# A minibinder against a Zoogloea helix-turn-helix regulator

The binder covered two helical stretches of the target and the loops beside them, a surface where leucines, alanines and prolines lay among charged side chains. The target was a helix-turn-helix transcriptional regulator from Zoogloea, possibly a single domain of it, and the binder was a 92-residue miniprotein.

Target sequence: MWEDRIVCRLRNSSYRRRNGLDAAAAFGKVLRRLRRQRGLTQEQLGLESDLRRTYVSVLELGRQQPSLTTILKLAAALGEPPGALVDLAADELRRGHHKPRQS

Starting binder: MSSWFEFMKEQTIRKLKRLIKSPDRDIAARFLFFTRRRFRVALEYDGKPGSEDVKKKIKEIEKYAEELKKTKDKKKMKKILRKVLKIVKSLS

The two are predicted to dock like this:
Amino acid sequence: MWEDRIVCRLRNSSYRRRNGLDAAAAFGKVLRRLRRQRGLTQEQLGLESDLRRTYVSVLELGRQQPSLTTILKLAAALGEPPGALVDLAADELRRGHHKPRQS
Amino acid sequence: MSSWFEFMKEQTIRKLKRLIKSPDRDIAARFLFFTRRRFRVALEYDGKPGSEDVKKKIKEIEKYAEELKKTKDKKKMKKILRKVLKIVKSLS
Repeated sequence: MWEDRIVCRLRNSSYRRRNGLDAAAAFGKVLRRLRRQRGLTQEQLGLESDLRRTYVSVLELGRQQPSLTTILKLAAALGEPPGALVDLAADELRRGHHKPRQS
Repeated sequence: MSSWFEFMKEQTIRKLKRLIKSPDRDIAARFLFFTRRRFRVALEYDGKPGSEDVKKKIKEIEKYAEELKKTKDKKKMKKILRKVLKIVKSLS
């Protein structure tokens, strides 16, 4: 019983780490890409979205999931529709689950 | 109000009030310069891309952005930003 729980926990942990494009990481990639496309620094995006630069950095690194309000403020600052960041993050997440075949 | 235009308007008003309290020429000018992009995207999302009144008001805000770049006087910056705030509040 306890070995089953340990093995399950290890498999889940190892699987997430190896395949680990989670929602926070996907959102962070999208956020960095859009910010760079607009020619904005993290500080400039933070100022325009009413967020601290360090929080923008944390989000881009995928270390925290943003609140809904934060997502909306970032979309507004980037001049995007409200769901754009979420849609693109979902696309990133799906690509991570749907790994290309090697051969 | 639940439209993306109204949300963008609310965020713009909040930022303008903060800039009026602590004006910085480069930050304020950049913020005003991007106003066209923010509201254009919001109008398109809401399905209202043809409002000529909103387009005219956005052009007026851009003129103030250019005027703001030319001044060093914080009193003048605040005066410009208060005019912009009135324009943004009138957007519909």

All structures and outcomes here were computed rather than measured, with each replacement judged by how the predicted interface responded.

At the start, the binder's first helix laid W4, F7 and M8 against the target's patch around L72 and A76, while R14, K15 and R18 formed salt bridges with target D50. Its second helix reached target Q44, L47 and the G79–P82 loop. Each round modified the parent, meaning the best design up to that point. All replacements were in the binder.

## Round 1: R38Q

Binder R38, in the second helix, only grazed target E48 and A76. In this model, R38Q appeared to leave the binder worse at binding the target, and the parent stayed. The variant could not be placed reliably, so its contacts were unknown. Losing a positive charge near the acidic E48 may have mattered.

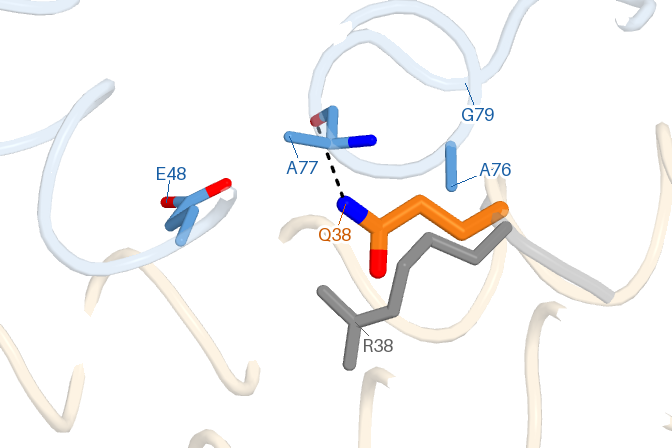
Binder R38Q near target E48, A76, A77 and G79, with the old side chain in gray, the new one in orange and target residues in blue. Here and below, any dashes link polar atoms that lie close in one sampled model; the text counts only contacts that most of the models share.

## Round 2: K15Y, R37M and R38P

Binder K15 formed a salt bridge with target D50, binder R37 sat near the like-charged target R38, and binder R38 brushed target E48 and A76. Predicted affinity after the three replacements was greatly reduced, and they were dropped. No dependable complex emerged. Proline tends to disrupt helices, making R38P a suspect, but the effects could not be separated.

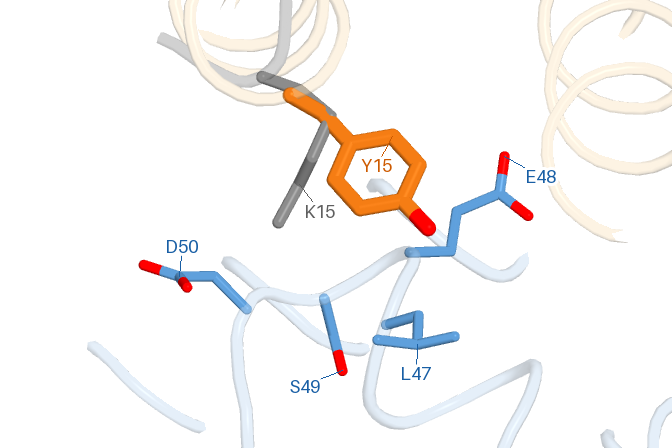
Binder K15Y beside target L47, E48, S49 and D50.

## Round 3: R30E

Binder R30, in the second helix, rested against target Q44. Given R30E, the model expected diminished binding, so the parent was retained. The variant's position on the target was uncertain. A negative charge may have been unwelcome near target E48 and the backbone carbonyls around G39.

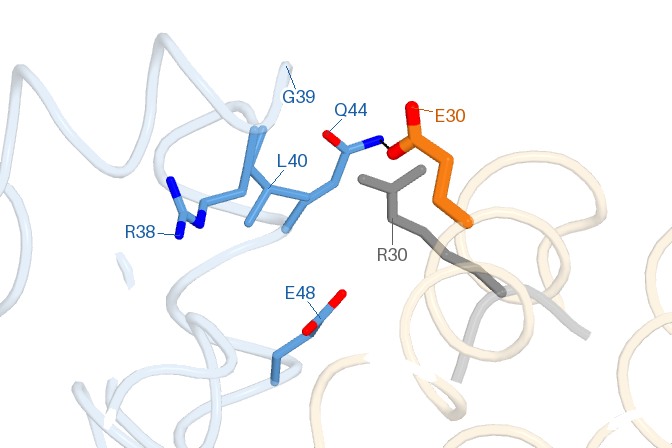
Binder R30E with target R38, G39, L40, Q44 and E48.

## Round 4: R38K

Lysine kept the charge of binder R38, which had only skimmed target E48 and A76, on a shorter side chain. In this model, R38K appeared to make the binder better at binding, and the variant became the parent. K38 formed a salt bridge with target E48 and lay against A77 and G79, although binder R30 lost its contact with Q44. Taken with the glutamine result, this suggested that the site favored a positive charge on a slim side chain.

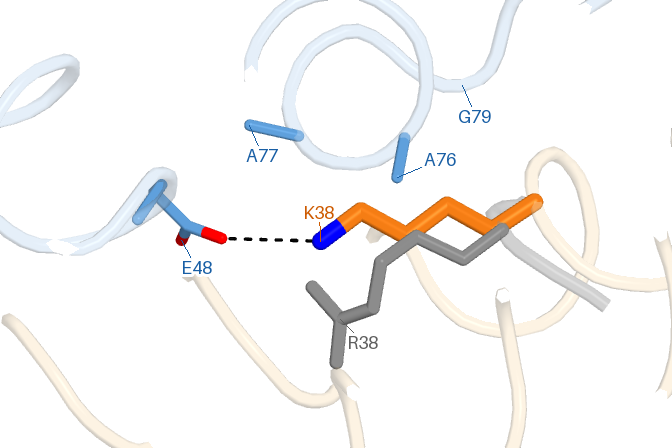
Binder R38K with target E48, A76, A77 and G79.

## Round 5: F7L

Binder F7, in the first helix, leaned on target L72 and A76. Computed affinity after F7L fell sharply, and phenylalanine stayed. The model found no convincing placement for the variant. Leucine is also hydrophobic, so the broad ring was probably needed to cover this patch.

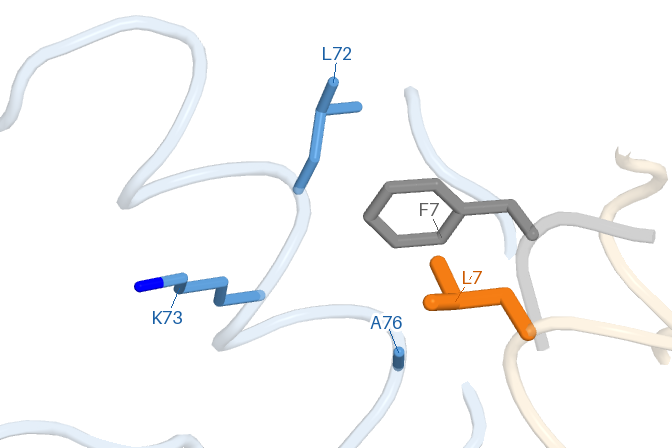
Binder F7L facing target L72, K73 and A76.

## Round 6: V41Y

Binder V41, in the second helix, sat against E80 and P81 in the target's loop. Given V41Y, the model expected greatly diminished binding, and the replacement was discarded. There was no trustworthy complex to inspect, but a tyrosine ring may have been too bulky for a position so close to the loop.

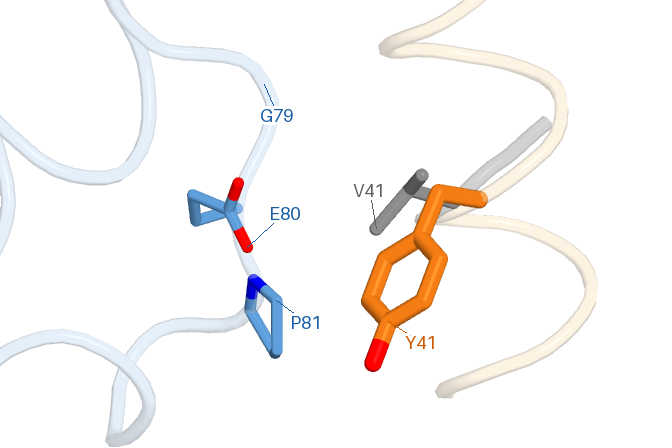
Binder V41Y beside target G79, E80 and P81.

## Round 7: F31S

Binder F31, in the second helix, pressed its ring against target E48. In this model, F31S appeared to leave the binder far better at binding, and it was carried forward. S31 hydrogen-bonded to E48. The first helix gained contacts too: binder Q11 hydrogen-bonded to the backbone of target K73, K15 formed a salt bridge with E48, and R18 met L47. Removing a large nonpolar ring from beside a carboxylate probably let both helices settle closer.

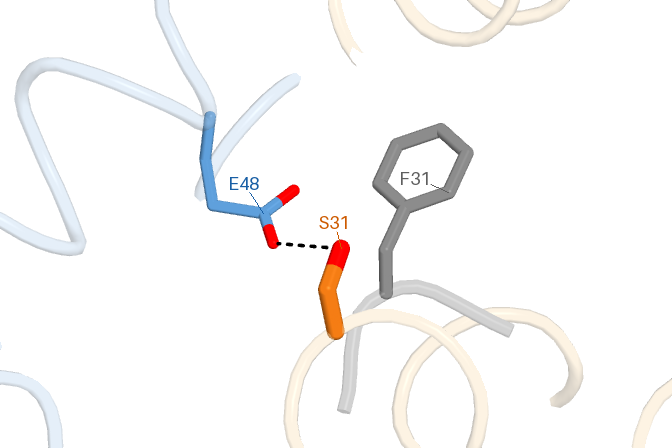
Binder F31S next to target E48.

## Round 8: K15E, R18K and V41W

Binder K15 and R18 both touched target L47 and formed salt bridges with E48 and D50 respectively, while binder V41 met the target's G79–P81 stretch. Predicted affinity after these replacements was much reduced, and none was kept. The complex was too uncertain to read. K15E put an acid near an acid, and V41W added bulk where tyrosine had fared badly, so either could have been responsible.

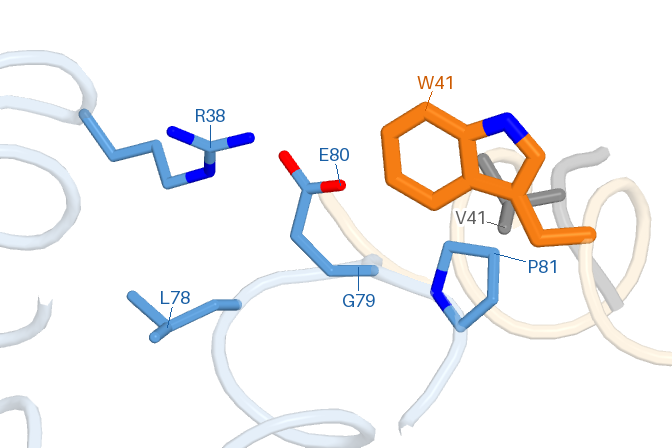
Binder V41W with target R38, L78, G79, E80 and P81.

## Round 9: Q11M and R18K

Binder Q11 hydrogen-bonded to the backbone of target K73, and binder R18 touched L47 and paired with D50. Given Q11M and R18K, the model expected improved binding, and both entered the parent. M11 nestled against target S49 and K73, and K18 kept the arginine's contacts. Elsewhere, binder F34 left target L78, and binder R14 approached the like-charged K73. Methionine's nonpolar packing may have outweighed the lost hydrogen bond, though neither replacement was tested alone.

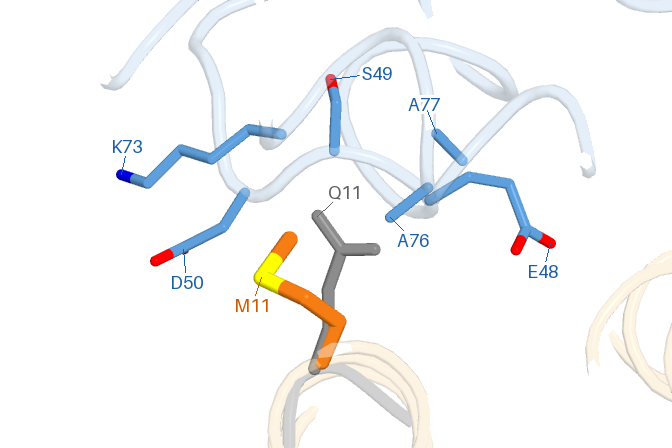
Binder Q11M among target E48, S49, D50, K73, A76 and A77.

## Round 10: M8V, K15F and R30K

Binder M8 touched target A76, K15 lay across L47 and E48 with a salt bridge to the latter, and R30 only brushed G39 and Q44. In this model, the three replacements appeared to leave the binder better at binding, and all were adopted.

V8 kept the A76 contact, F15 covered L47 and E48 without the salt bridge, and K30 hydrogen-bonded to the backbone of target G39. Binder F34 gained target L78 and G79 but lost L40, while binder L19 and R37 drew away from L47 and G79 respectively. A ring plausibly suited the nonpolar L47, but the gain belonged to the set as a whole.

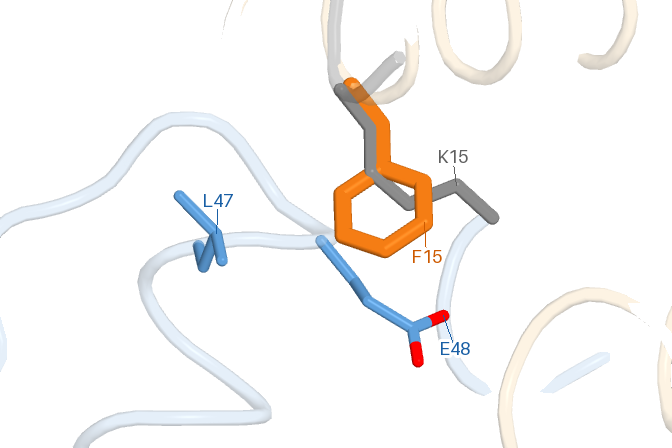
Binder K15F against target L47 and E48.

## Round 11: L19M, I27K and F34Y

Binder L19 grazed target L47, I27 touched Q44, and F34 lay against target R38, L78 and G79. Modelled affinity after these replacements was essentially unchanged, so the parent stood. M19 remained marginal. K27 reached target E43, Q44 and L47, with a backbone hydrogen bond to Q44, while Y34 retained only target R38. Binder K30 and R37 also picked up contacts. Gains and losses may have cancelled.

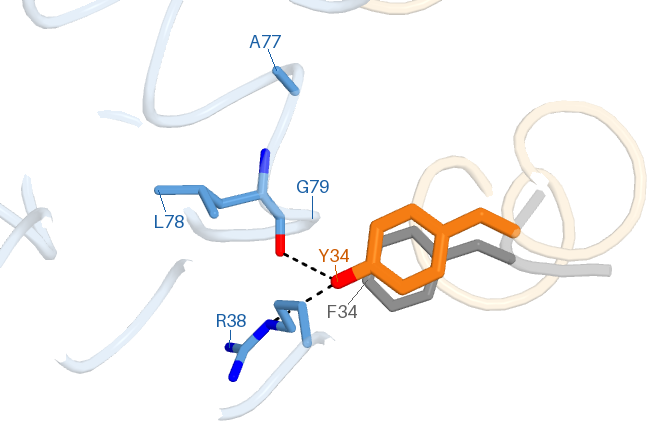
Binder F34Y with target R38, A77, L78 and G79.

## Round 12: K30Q

Binder K30 hydrogen-bonded to the backbone of target G39. Given K30Q, the model expected roughly unaltered binding, and lysine stayed. Q30 bonded to the backbone of both target R38 and G39. A hydrogen-bond donor, charged or neutral, seemed sufficient here, which also fitted the poorer showing of glutamate.

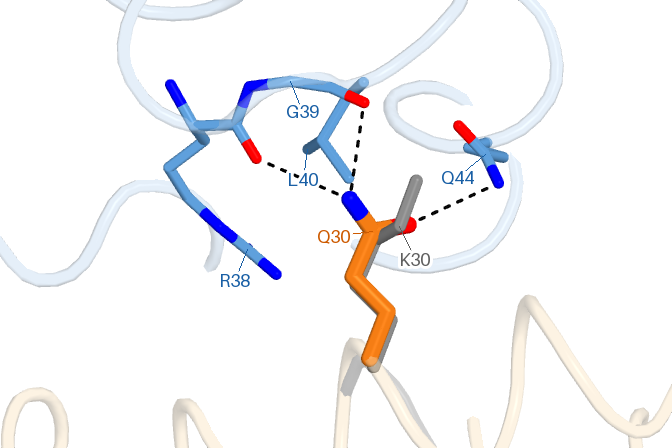
Binder K30Q near target R38, G39, L40 and Q44.

## Round 13: V8Q, D26E and F34S

Binder V8 touched target A76, D26 had no lasting contact, and F34 met target R38, L78 and G79. In this model, the replacements appeared to leave the binder no better or worse at binding, and they were not kept. Q8 stayed against A76 and added a hydrogen bond to its backbone, E26 remained clear of the target, and S34 merely skimmed E48. Either the ring at position 34 contributed little or the new bond made up for it.

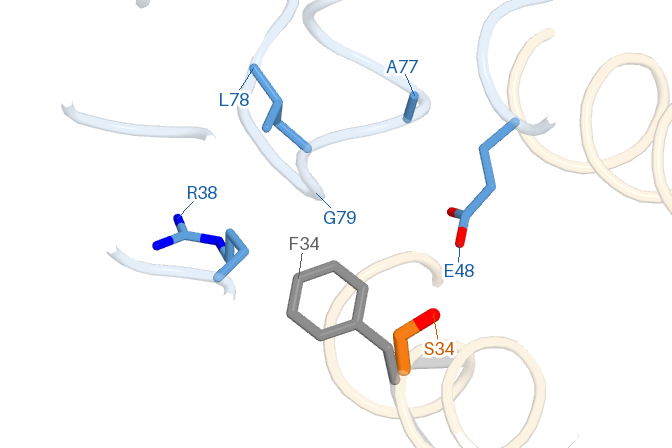
Binder F34S with target R38, E48, A77, L78 and G79.

## Round 14: L19K and S31N

Binder L19 made slight contact with target L47, and S31 hydrogen-bonded to E48. Predicted affinity after L19K and S31N was about the same, and the parent continued. K19 made no persistent contact, and N31 touched E48 without the hydrogen bond. Binder K38 lost its E48 salt bridge and A77 contact, while K30 gained target L40. The contacts did not explain the tie, but it suggested that shedding phenylalanine at position 31 had mattered more than serine's particular bond.

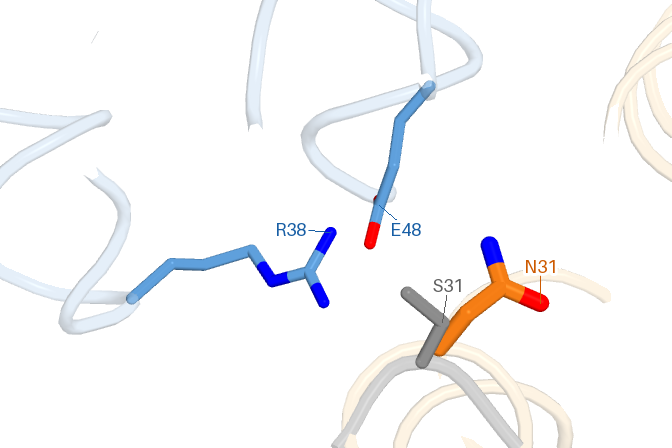
Binder S31N beside target R38 and E48.

## Round 15: K18E and K38M

Binder K18 touched target L47, hydrogen-bonded to its backbone and paired with D50. Binder K38 paired with target E48 and touched A77, close to the like-charged target R38. Given K18E and K38M, the model expected severely diminished binding, and both lysines stayed.

E18 only brushed L47, and M38 only brushed A76, A77 and G79. Binder I27 lost target Q44, while R14 and R37 made new contacts with D50 and G79 respectively. Losing both salt bridges and placing an acid near D50 was the likely cost, though each replacement's share was unknown.

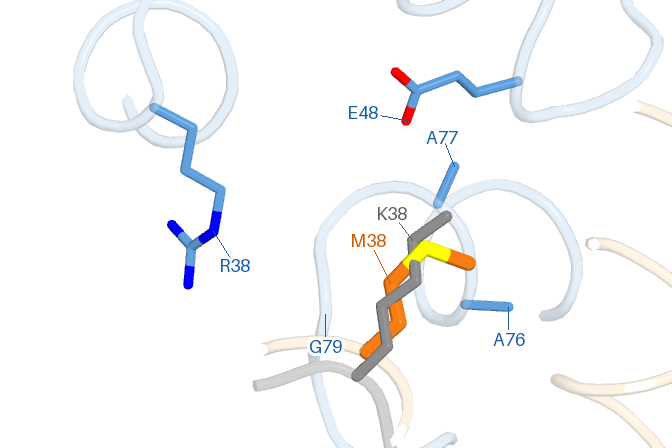
Binder K38M with target R38, E48, A76, A77 and G79.

## Round 16: W4L, F15L and Y45L

Binder W4 spanned target L72, A75, A76, P81 and P82 and hydrogen-bonded to the backbone of E80. Binder F15 covered L47 and E48, and Y45 lay against P81 and P82. In this model, the three leucines appeared to leave the binder far worse at binding, and they were dropped.

L4 reached only P82 and L45 only P81, whereas L15 kept the phenylalanine's contacts. Binder V8 lost target A76, and R37 gained G79. The shrunken coverage pointed mostly to W4L, although it was not isolated.

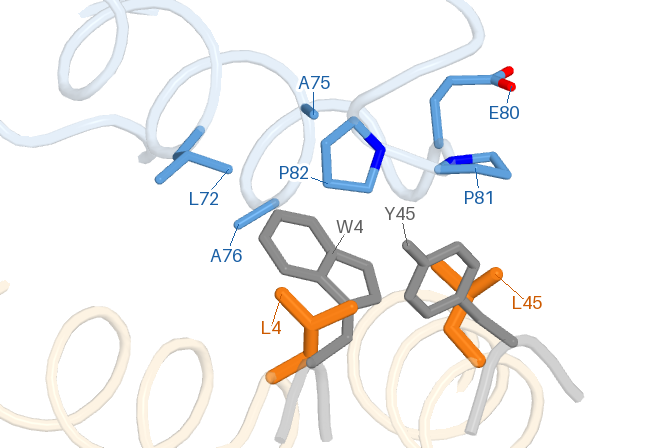
Binder W4L and Y45L with target L72, A75, A76, E80, P81 and P82.

## The final design

The best design came from round 10 and carried M8V, Q11M, K15F, R18K, R30K, F31S and R38K. It was predicted to bind far better than the start, with a confidently modelled interface.

Final binder: MSSWFEFVKEMTIRFLKKLIKSPDRDIAAKSLFFTRRKFRVALEYDGKPGSEDVKKKIKEIEKYAEELKKTKDKKKMKKILRKVLKIVKSLS

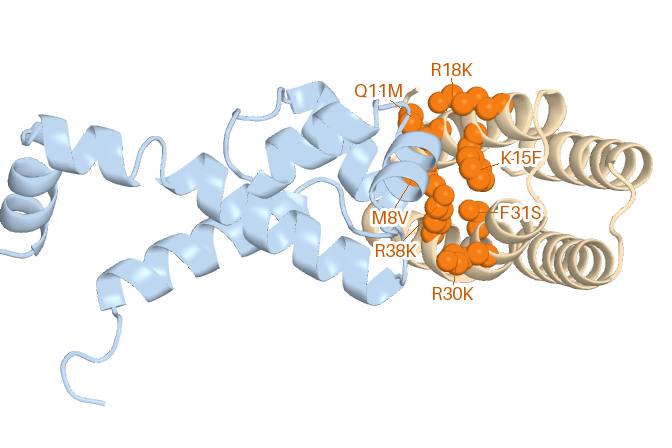
The whole final complex, with the target in pale blue, the binder in pale orange and side chains that differ from the start as orange spheres.

## What the predictions favored

On the target's nonpolar patch from L72 to P82, the predictions favored aromatic binder residues: F7 most clearly, and W4 and Y45 on the evidence of a combined change. Binder position 41, against the loop, suited a compact valine.

Around target L47, E48 and D50, they favored lysine at binder position 38, a positive charge at 18, and a small polar residue at 31. M11 and F15 supplied nonpolar packing, though both arrived with other replacements. Position 30 suited a hydrogen-bond donor facing the backbone of target G39, while positions 8, 19, 26, 27 and 34 appeared tolerant within the combinations tried.

The predictions argued against bulky rings at binder positions 31 and 41, leucines in place of the aromatic anchors, and loss of the positive charge at 38. Glutamate was disfavored at 30, and probably also at 15 and 18, where it would face the target's own acids.